Biochemist: Which surface of the target does the binder cover?

Structural biologist: A mostly helical face of a bacterial polymerase beta nucleotidyltransferase domain-containing protein, where exposed hydrophobic side chains lie among charged ones, bordered by a little β-strand. Every structure and binding change we discuss is a computational prediction, with no measurement behind it.

Biochemist: The target sequence is MKDLISFFRRRRKIAAVYLFGSTATGRDHRGSDLDLAIVSKKRLSESERLALETELSSLLQRDVDLIVFGQATPLLQHQILKYGRLICENDPEERIRQEVQARTEYLDTRYLFREIPG

The starting minibinder, of 91 residues, is PSKREILKFIQSVLMFLKEVYGVNVIELAKAQFELKKRYENGDLEGINEAFIKLLRALIEVLEKLYEKERDQRIKDYINYAKKLLAEVEAD

Computed backbone of the complex, before any changes:
Amino acid sequence: MKDLISFFRRRRKIAAVYLFGSTATGRDHRGSDLDLAIVSKKRLSESERLALETELSSLLQRDVDLIVFGQATPLLQHQILKYGRLICENDPEERIRQEVQARTEYLDTRYLFREIPG
Amino acid sequence: PSKREILKFIQSVLMFLKEVYGVNVIELAKAQFELKKRYENGDLEGINEAFIKLLRALIEVLEKLYEKERDQRIKDYINYAKKLLAEVEAD
Repeated sequence: MKDLISFFRRRRKIAAVYLFGSTATGRDHRGSDLDLAIVSKKRLSESERLALETELSSLLQRDVDLIVFGQATPLLQHQILKYGRLICENDPEERIRQEVQARTEYLDTRYLFREIPG
Repeated sequence: PSKREILKFIQSVLMFLKEVYGVNVIELAKAQFELKKRYENGDLEGINEAFIKLLRALIEVLEKLYEKERDQRIKDYINYAKKLLAEVEAD
């Protein structure tokens, strides 16, 4: 955890990091993927995302599943915000801006996708 | 931030309060909805006072929750809401 936080604090383009999935809910098992969502000020290409994911997996000696928060679907953004845990924060105002956008978009799409849990 | 963005921020925090902490937000949600309708309909008389009242009520709920839950997101929302409150009061 400390190495993870240090890694992201050096990256000013990353406004915040959420931990989510089984690790965030305490249902983690040995060998489970580490699910991370980054709030990035800039869009990441798939190759940039994969490179970062690979670097994190090497650093942590554990499989990492990396999501770029602003590029995820509204439903996934909603799940991250509802069940995730904020573990690193470089820019609270940028994080809040992207959270507001995500929640607004989720509510806008809820009319079209009624009965989606979450 | 615009009044429209303030309304979206308040909505986002109400969702957080309800979904993450199970806080009863019904009265705040009614107030936000009514203020949103006033803004959208151009009913702007006394509207800064209404924004101030709603932001103060939101801050009170957040501060009470922060006494019990030391979630950094709650502190960040308080700080940002206070910034918005100051901007509306200066307007």

How do they fit together?

Structural biologist: The binder uses helices 1 and 4. From helix 1, K8, F9, Q11, S12 and M15 cover the target helix bearing I96, V100, R103, T104 and L107, while E19 reaches the target's H78 and K82. From helix 4, R73, D76, Y77, Y80 and K83 meet the target's L86 and the stretch from E89 to R103. This design is our reference until a mutant improves on it.

Biochemist: Take D76E in the binder. What happens?

Structural biologist: It is predicted to destabilize the complex greatly. D76, on helix 4, forms a salt bridge with the target's R95 while sitting near the like-charged E89. Glutamate keeps the charge but adds a methylene, which may misplace the carboxylate between those two. The mutant has no reliable docked arrangement, so that is only an inference.

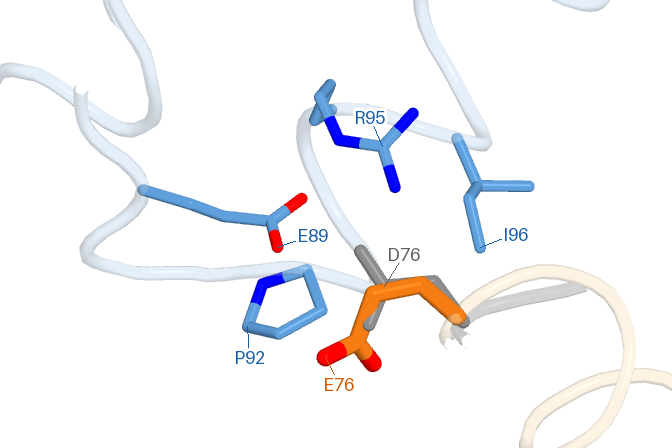
D76E near the target's E89, P92, R95 and I96, with the old side chain gray, the new one orange and target residues blue. Each close-up shows one of several predicted models, with close polar atoms joined by dashes; some don't hold up in repeat predictions, and the text doesn't count them.

Biochemist: What about Q11M together with R73A?

Structural biologist: Predicted affinity is far lower. In the reference, Q11 on helix 1 lies against the target's L107, and R73 on helix 4 against its L86. Methionine could plausibly suit a leucine neighbor, whereas alanine gives up most of arginine's reach. But the pair cannot be placed with confidence, and I can't separate their effects.

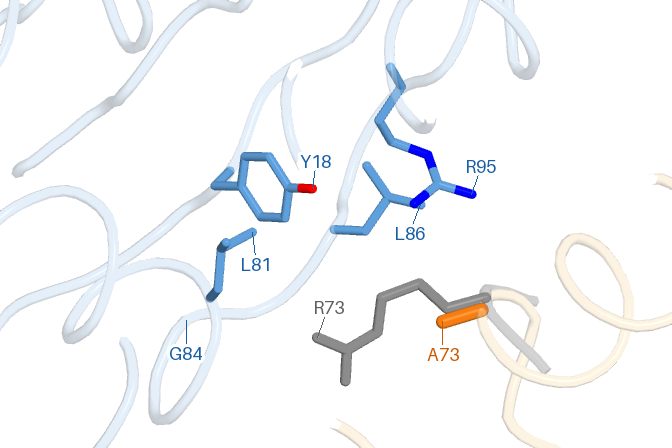
R73A with the target's Y18, L81, L86 and R95.

Biochemist: And R73Q alone?

Structural biologist: That mutant is predicted to bind much more weakly. Glutamine still rests on the target's L86, just as arginine does, so the contacts don't explain the drop. Arginine's length or positive charge may supply something that touching L86 does not.

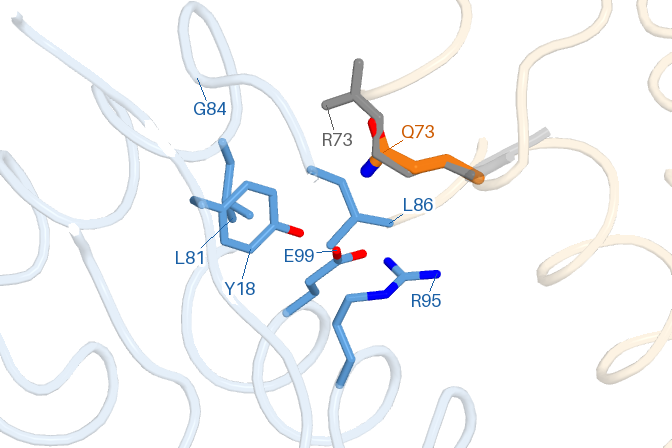
R73Q with the target's Y18, L81, L86 and E99.

Biochemist: How does E19R fare?

Structural biologist: Predicted affinity falls sharply. E19, on helix 1, hydrogen-bonds to the target's H78 and lies alongside its K82. Arginine would replace a hydrogen-bond acceptor with a donor and bring positive charge toward a lysine. That is a plausible mismatch, though the mutant's own contacts are unresolved.

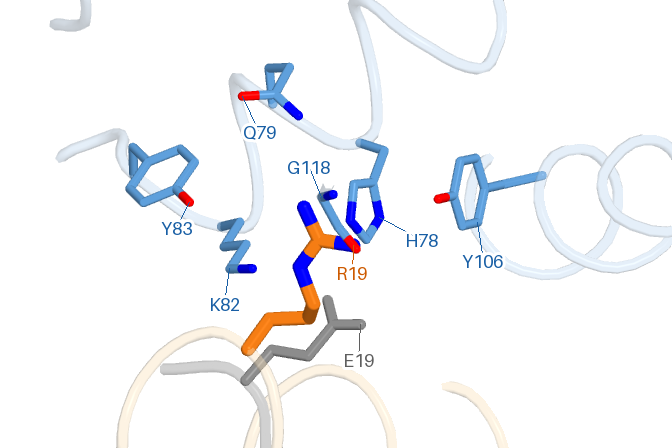
E19R overlaid on the reference pose, near the target's H78, Q79, K82 and Y83.

Biochemist: What does R73Y do?

Structural biologist: It is predicted to destabilize the complex severely, and no dependable binding mode emerges. A ring might seem a good partner for the target's L86, but tyrosine is rigid and neutral. It probably cannot reproduce the fit of a flexible, charged arginine.

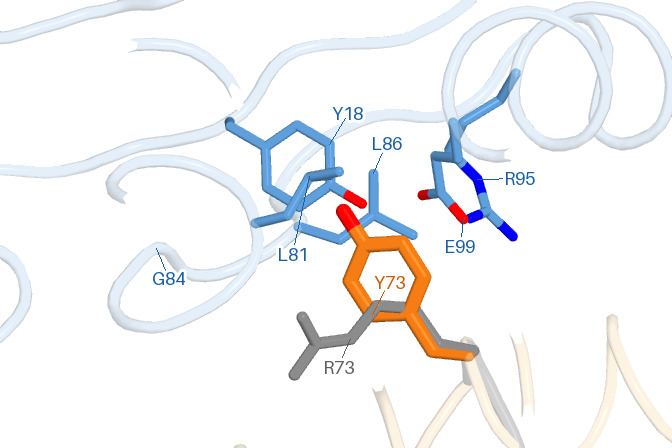
R73Y overlaid on the reference pose, near the target's Y18, L81 and L86.

Biochemist: And F9L?

Structural biologist: Predicted affinity is lower. F9, on helix 1, lays its ring over the target's I96 and V100, while leucine only grazes them. Both side chains are hydrophobic, so the likely difference is that leucine is too small to cover this patch.

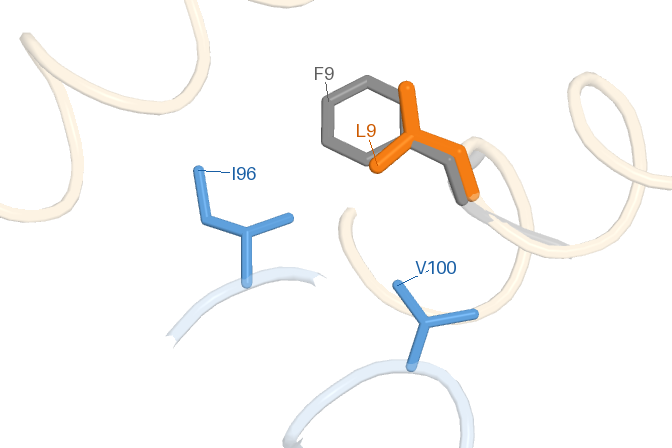
F9L with the target's I96 and V100.

Biochemist: What comes of V20W?

Structural biologist: The mutant is predicted to bind more weakly. V20, on helix 1, just brushes the target's L81 and K82. Tryptophan makes fuller contact, with K82 and Y83, and the binder's K83 also settles against the target's E93. Those gains don't account for a loss. Perhaps the bulky ring carries a cost in fit that outweighs them.

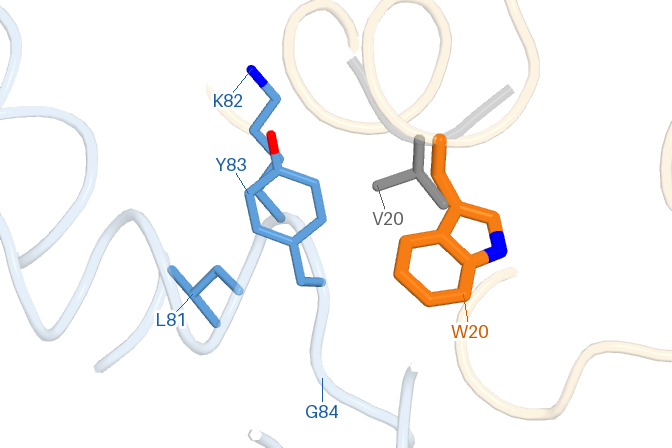
V20W with the target's L81, K82, Y83 and G84.

Biochemist: How about F16V?

Structural biologist: Predicted affinity is much lower, and the docking becomes uncertain. F16, on helix 1, makes only glancing contact with the target's R103, which seems too little to explain this. The ring may support the binder's own packing, and β-branched valine is both smaller and less suited to a helix.

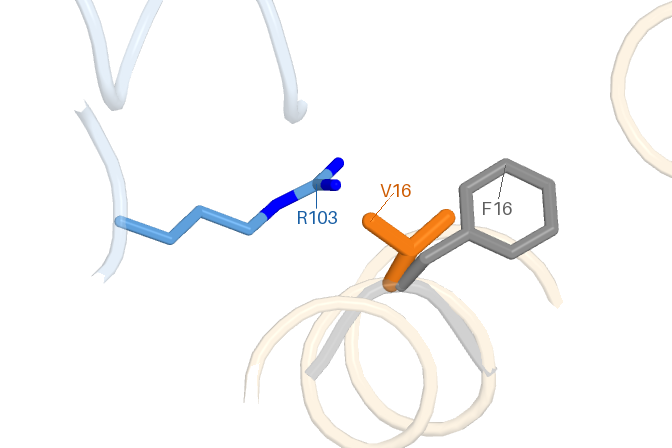
F16V overlaid on the reference pose, near the target's R103.

Biochemist: What if F9V is combined with Y80F?

Structural biologist: Together they are predicted to destabilize the complex greatly, leaving no trustworthy pose. F9 covers the target's I96 and V100, and Y80, on helix 4, lies over its E93 and I96. Valine removes even more bulk than leucine does at position 9, which makes it a suspect. Still, Y80F removes a hydroxyl at the same time, so neither can be singled out.

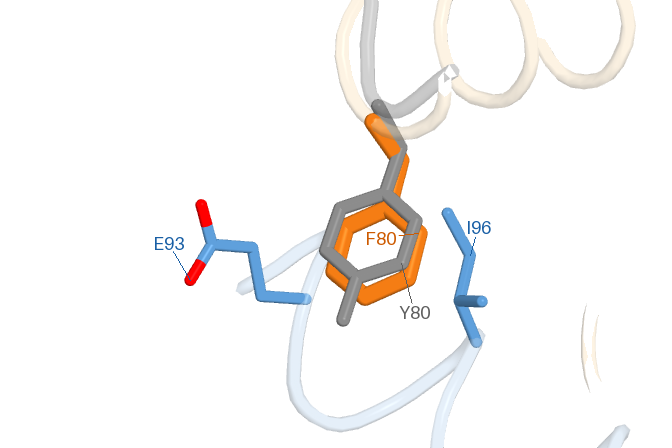
Y80F with the target's E93 and I96.

Biochemist: And E19M with Y77D?

Structural biologist: This pair is predicted to bind far more weakly, and its placement is unclear. Methionine cannot replace the carboxylate that E19 offers the target's H78. Y77, on helix 4, leans on the target's I96 and hydrogen-bonds to its E99 and R103; aspartate would lose the ring and put negative charge near E99. Either mutation could be costly.

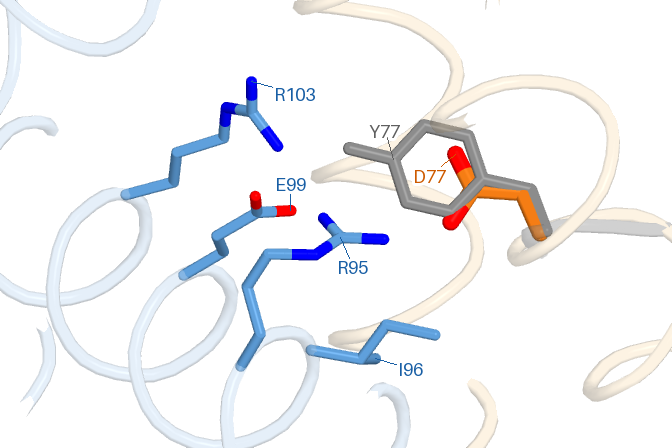
Y77D overlaid on the reference pose, near the target's I96, E99 and R103.

Biochemist: What is the result for R73D?

Structural biologist: A large drop in predicted affinity, with no settled interface. Aspartate is short and negative, so it would struggle to cover the target's L86 as arginine does. Neutral replacements also fare poorly, so charge reversal is unlikely to be the whole explanation.

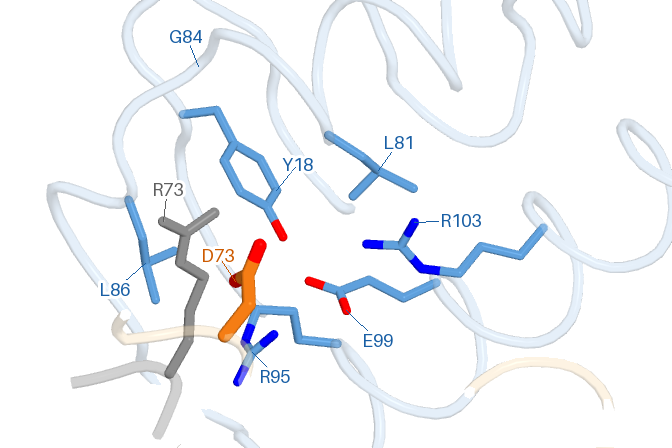
R73D with the target's L81, L86, E99 and R103.

Biochemist: And Y77W?

Structural biologist: It is predicted to destabilize the complex strongly. Tryptophan stays aromatic, but it is wider and lacks the hydroxyl that can both donate and accept hydrogen bonds with the target's E99 and R103. With no credible pose, I can't tell whether crowding near I96 or lost bonding matters more.

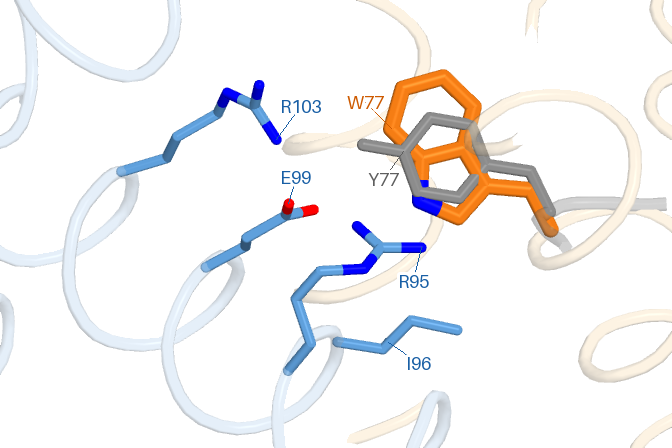
Y77W with the target's R95, I96, E99 and R103.

Biochemist: How does F16L compare with the reference?

Structural biologist: Its predicted affinity is lower, though the loss is milder than with valine. Leucine skims the target's R103 just as phenylalanine does, so the contacts offer no explanation. The order of phenylalanine, leucine, then valine fits a need for hydrophobic bulk, possibly within the binder itself.

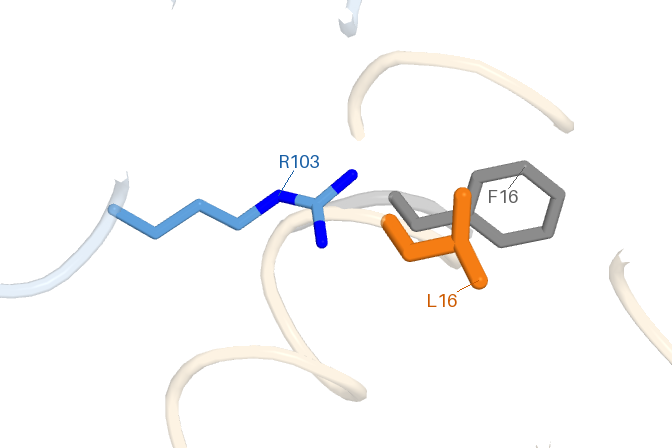
F16L with the target's R103.

Biochemist: What about R73Y and D76E together?

Structural biologist: The double mutant is predicted to bind much more weakly, like each single one. It alters both the arginine on the target's L86 and the aspartate paired with its R95. No convincing arrangement appears, and nothing suggests that one mutation compensates for the other.

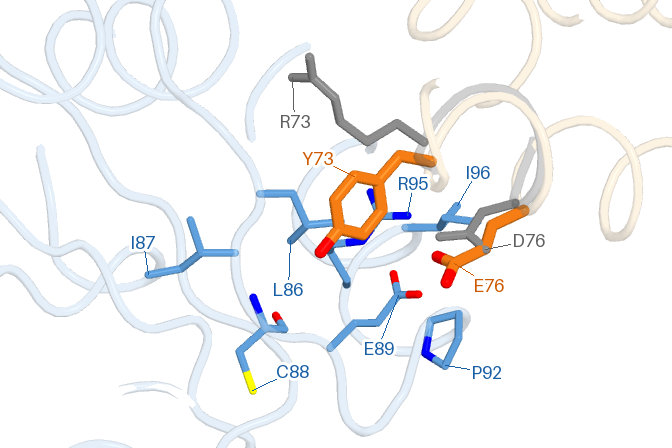
R73Y and D76E overlaid on the reference pose, near the target's L86, E89, P92 and R95.

Biochemist: What do D71E and D91Q do as a pair?

Structural biologist: They are predicted to stabilize the complex, so this mutant becomes the reference. Position 71 is in the loop before helix 4, and 91 is the binder's last residue. Neither holds a lasting contact with the target, before or after. Elsewhere, the binder's R73 now lies near the target's like-charged R103, which hardly explains a gain. Altered loop geometry or the loss of a negative charge might help, but I can't credit either mutation alone.

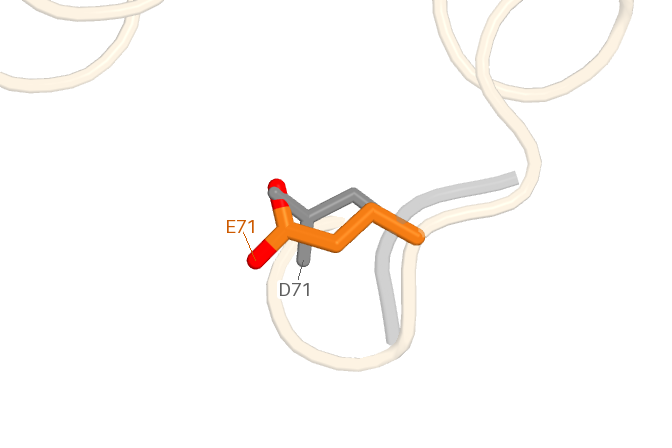
D71E, with no target residue close enough to draw.

Biochemist: And A50P on that background?

Structural biologist: Predicted affinity is higher, and A50P joins D71E and D91Q in the reference. Position 50 is in helix 3, where neither alanine nor proline engages the target. The binder's E19 actually loses its hydrogen bond to the target's H78, so the contacts don't explain the improvement. Proline restricts the backbone and often disrupts helices, so it may shift the scaffold, but that is conjecture.

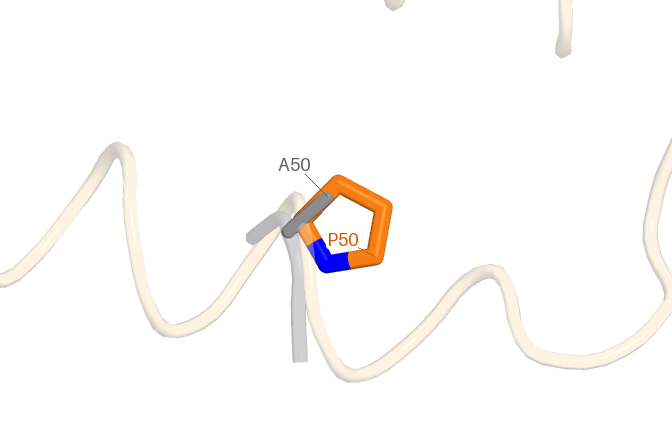
A50P, with no target residue close enough to draw.

Biochemist: How do M15Q and K83E fare together?

Structural biologist: They are predicted to destabilize the complex greatly. In the reference, M15 on helix 1 nestles against the target's R103, Y106 and L107, and K83 on helix 4 forms a salt bridge with its E93. Glutamine would make a hydrophobic contact polar, and glutamate would turn attraction into repulsion. The mutant's pose is unreliable, and the share due to each is unknown.

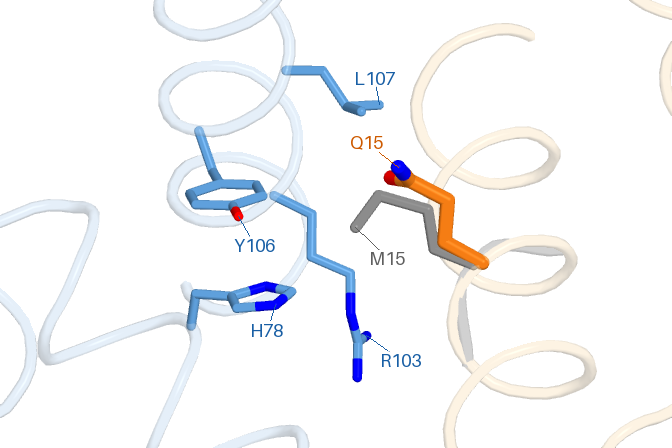
M15Q overlaid on the reference pose, near the target's R103, Y106 and L107.

Biochemist: What happens with Y77F?

Structural biologist: The mutant is predicted to bind far more weakly, without a well-defined interface. Phenylalanine keeps the ring that meets the target's I96 and removes only the hydroxyl. That points to the hydrogen bonds with its E99 and R103 as important, consistent with the result for tryptophan.

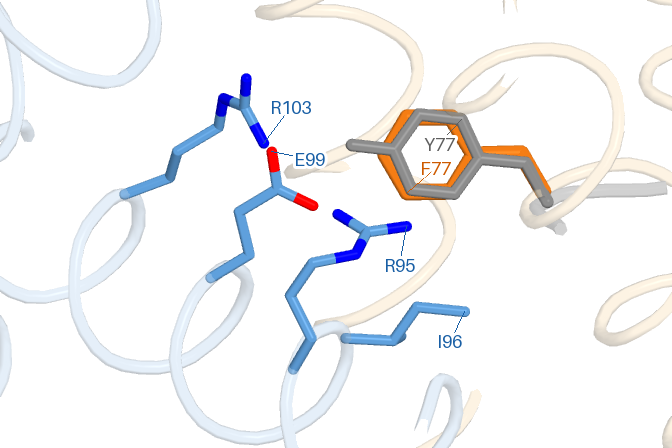
Y77F with the target's I96, E99 and R103.

Biochemist: And Q32R?

Structural biologist: It is predicted to bind more tightly and becomes the reference. Position 32, on helix 2, has no persistent target contact as glutamine or arginine. Elsewhere, the binder's E19 gains contact with the target's H78 and a salt bridge with its K82, and the binder's K83 sits more snugly on the target's E93. Any benefit seems indirect, perhaps through a small shift in how the binder sits.

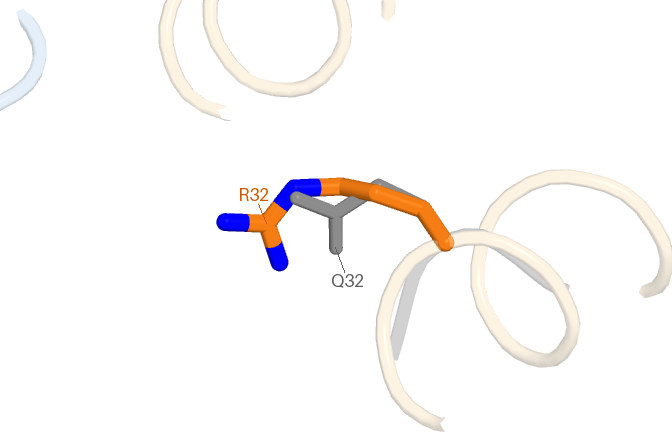
Q32R, with no target residue close enough to draw.

Biochemist: Which design is best overall?

Structural biologist: The one carrying Q32R, A50P, D71E and D91Q. Its predicted affinity is far higher than the starting design's, and its interface is modelled with confidence.

Its sequence is PSKREILKFIQSVLMFLKEVYGVNVIELAKARFELKKRYENGDLEGINEPFIKLLRALIEVLEKLYEKEREQRIKDYINYAKKLLAEVEAQ

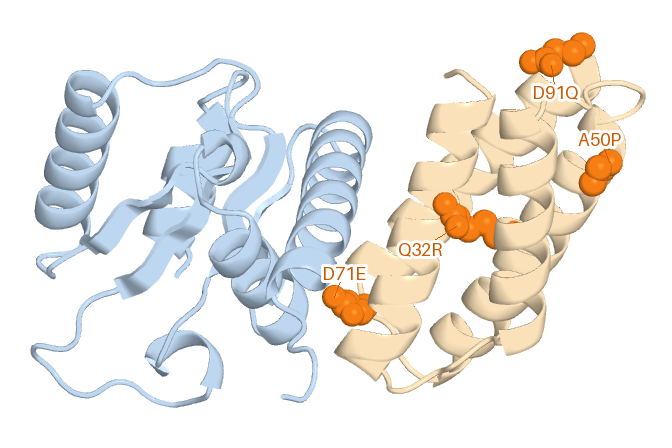
The whole final complex, with the target pale blue, the binder pale orange and side chains that differ from the start as orange spheres.

Biochemist: So what does this target want from a binder?

Structural biologist: On binder helix 1, the predictions favor a large hydrophobic ring at position 9 over the target's I96 and V100, and phenylalanine at 16 despite its slight contact. They favor glutamate over arginine at 19, beside the target's H78 and K82. The binder's S12 hydrogen-bonds to the target's R103, and Q11 and M15 cover its L107, though none of these is tested alone.

On helix 4, they favor tyrosine at 77 for the target's I96, E99 and R103, and a short acid at 76 for its R95. Position 73 prefers arginine, which in the final model rests on the target's Y18 and L86 and hydrogen-bonds to the backbone of its L81. The binder's Y80 and K83 complete the interface around the target's E93, although their individual contributions are unresolved.

The predictions disfavor shrinking binder positions 9 or 16, putting tryptophan at 20, and even conservative swaps such as D76E and Y77F. All the predicted gains come from positions without steady target contact, so the favored approach is to preserve the contacting side chains and vary the scaffold around them.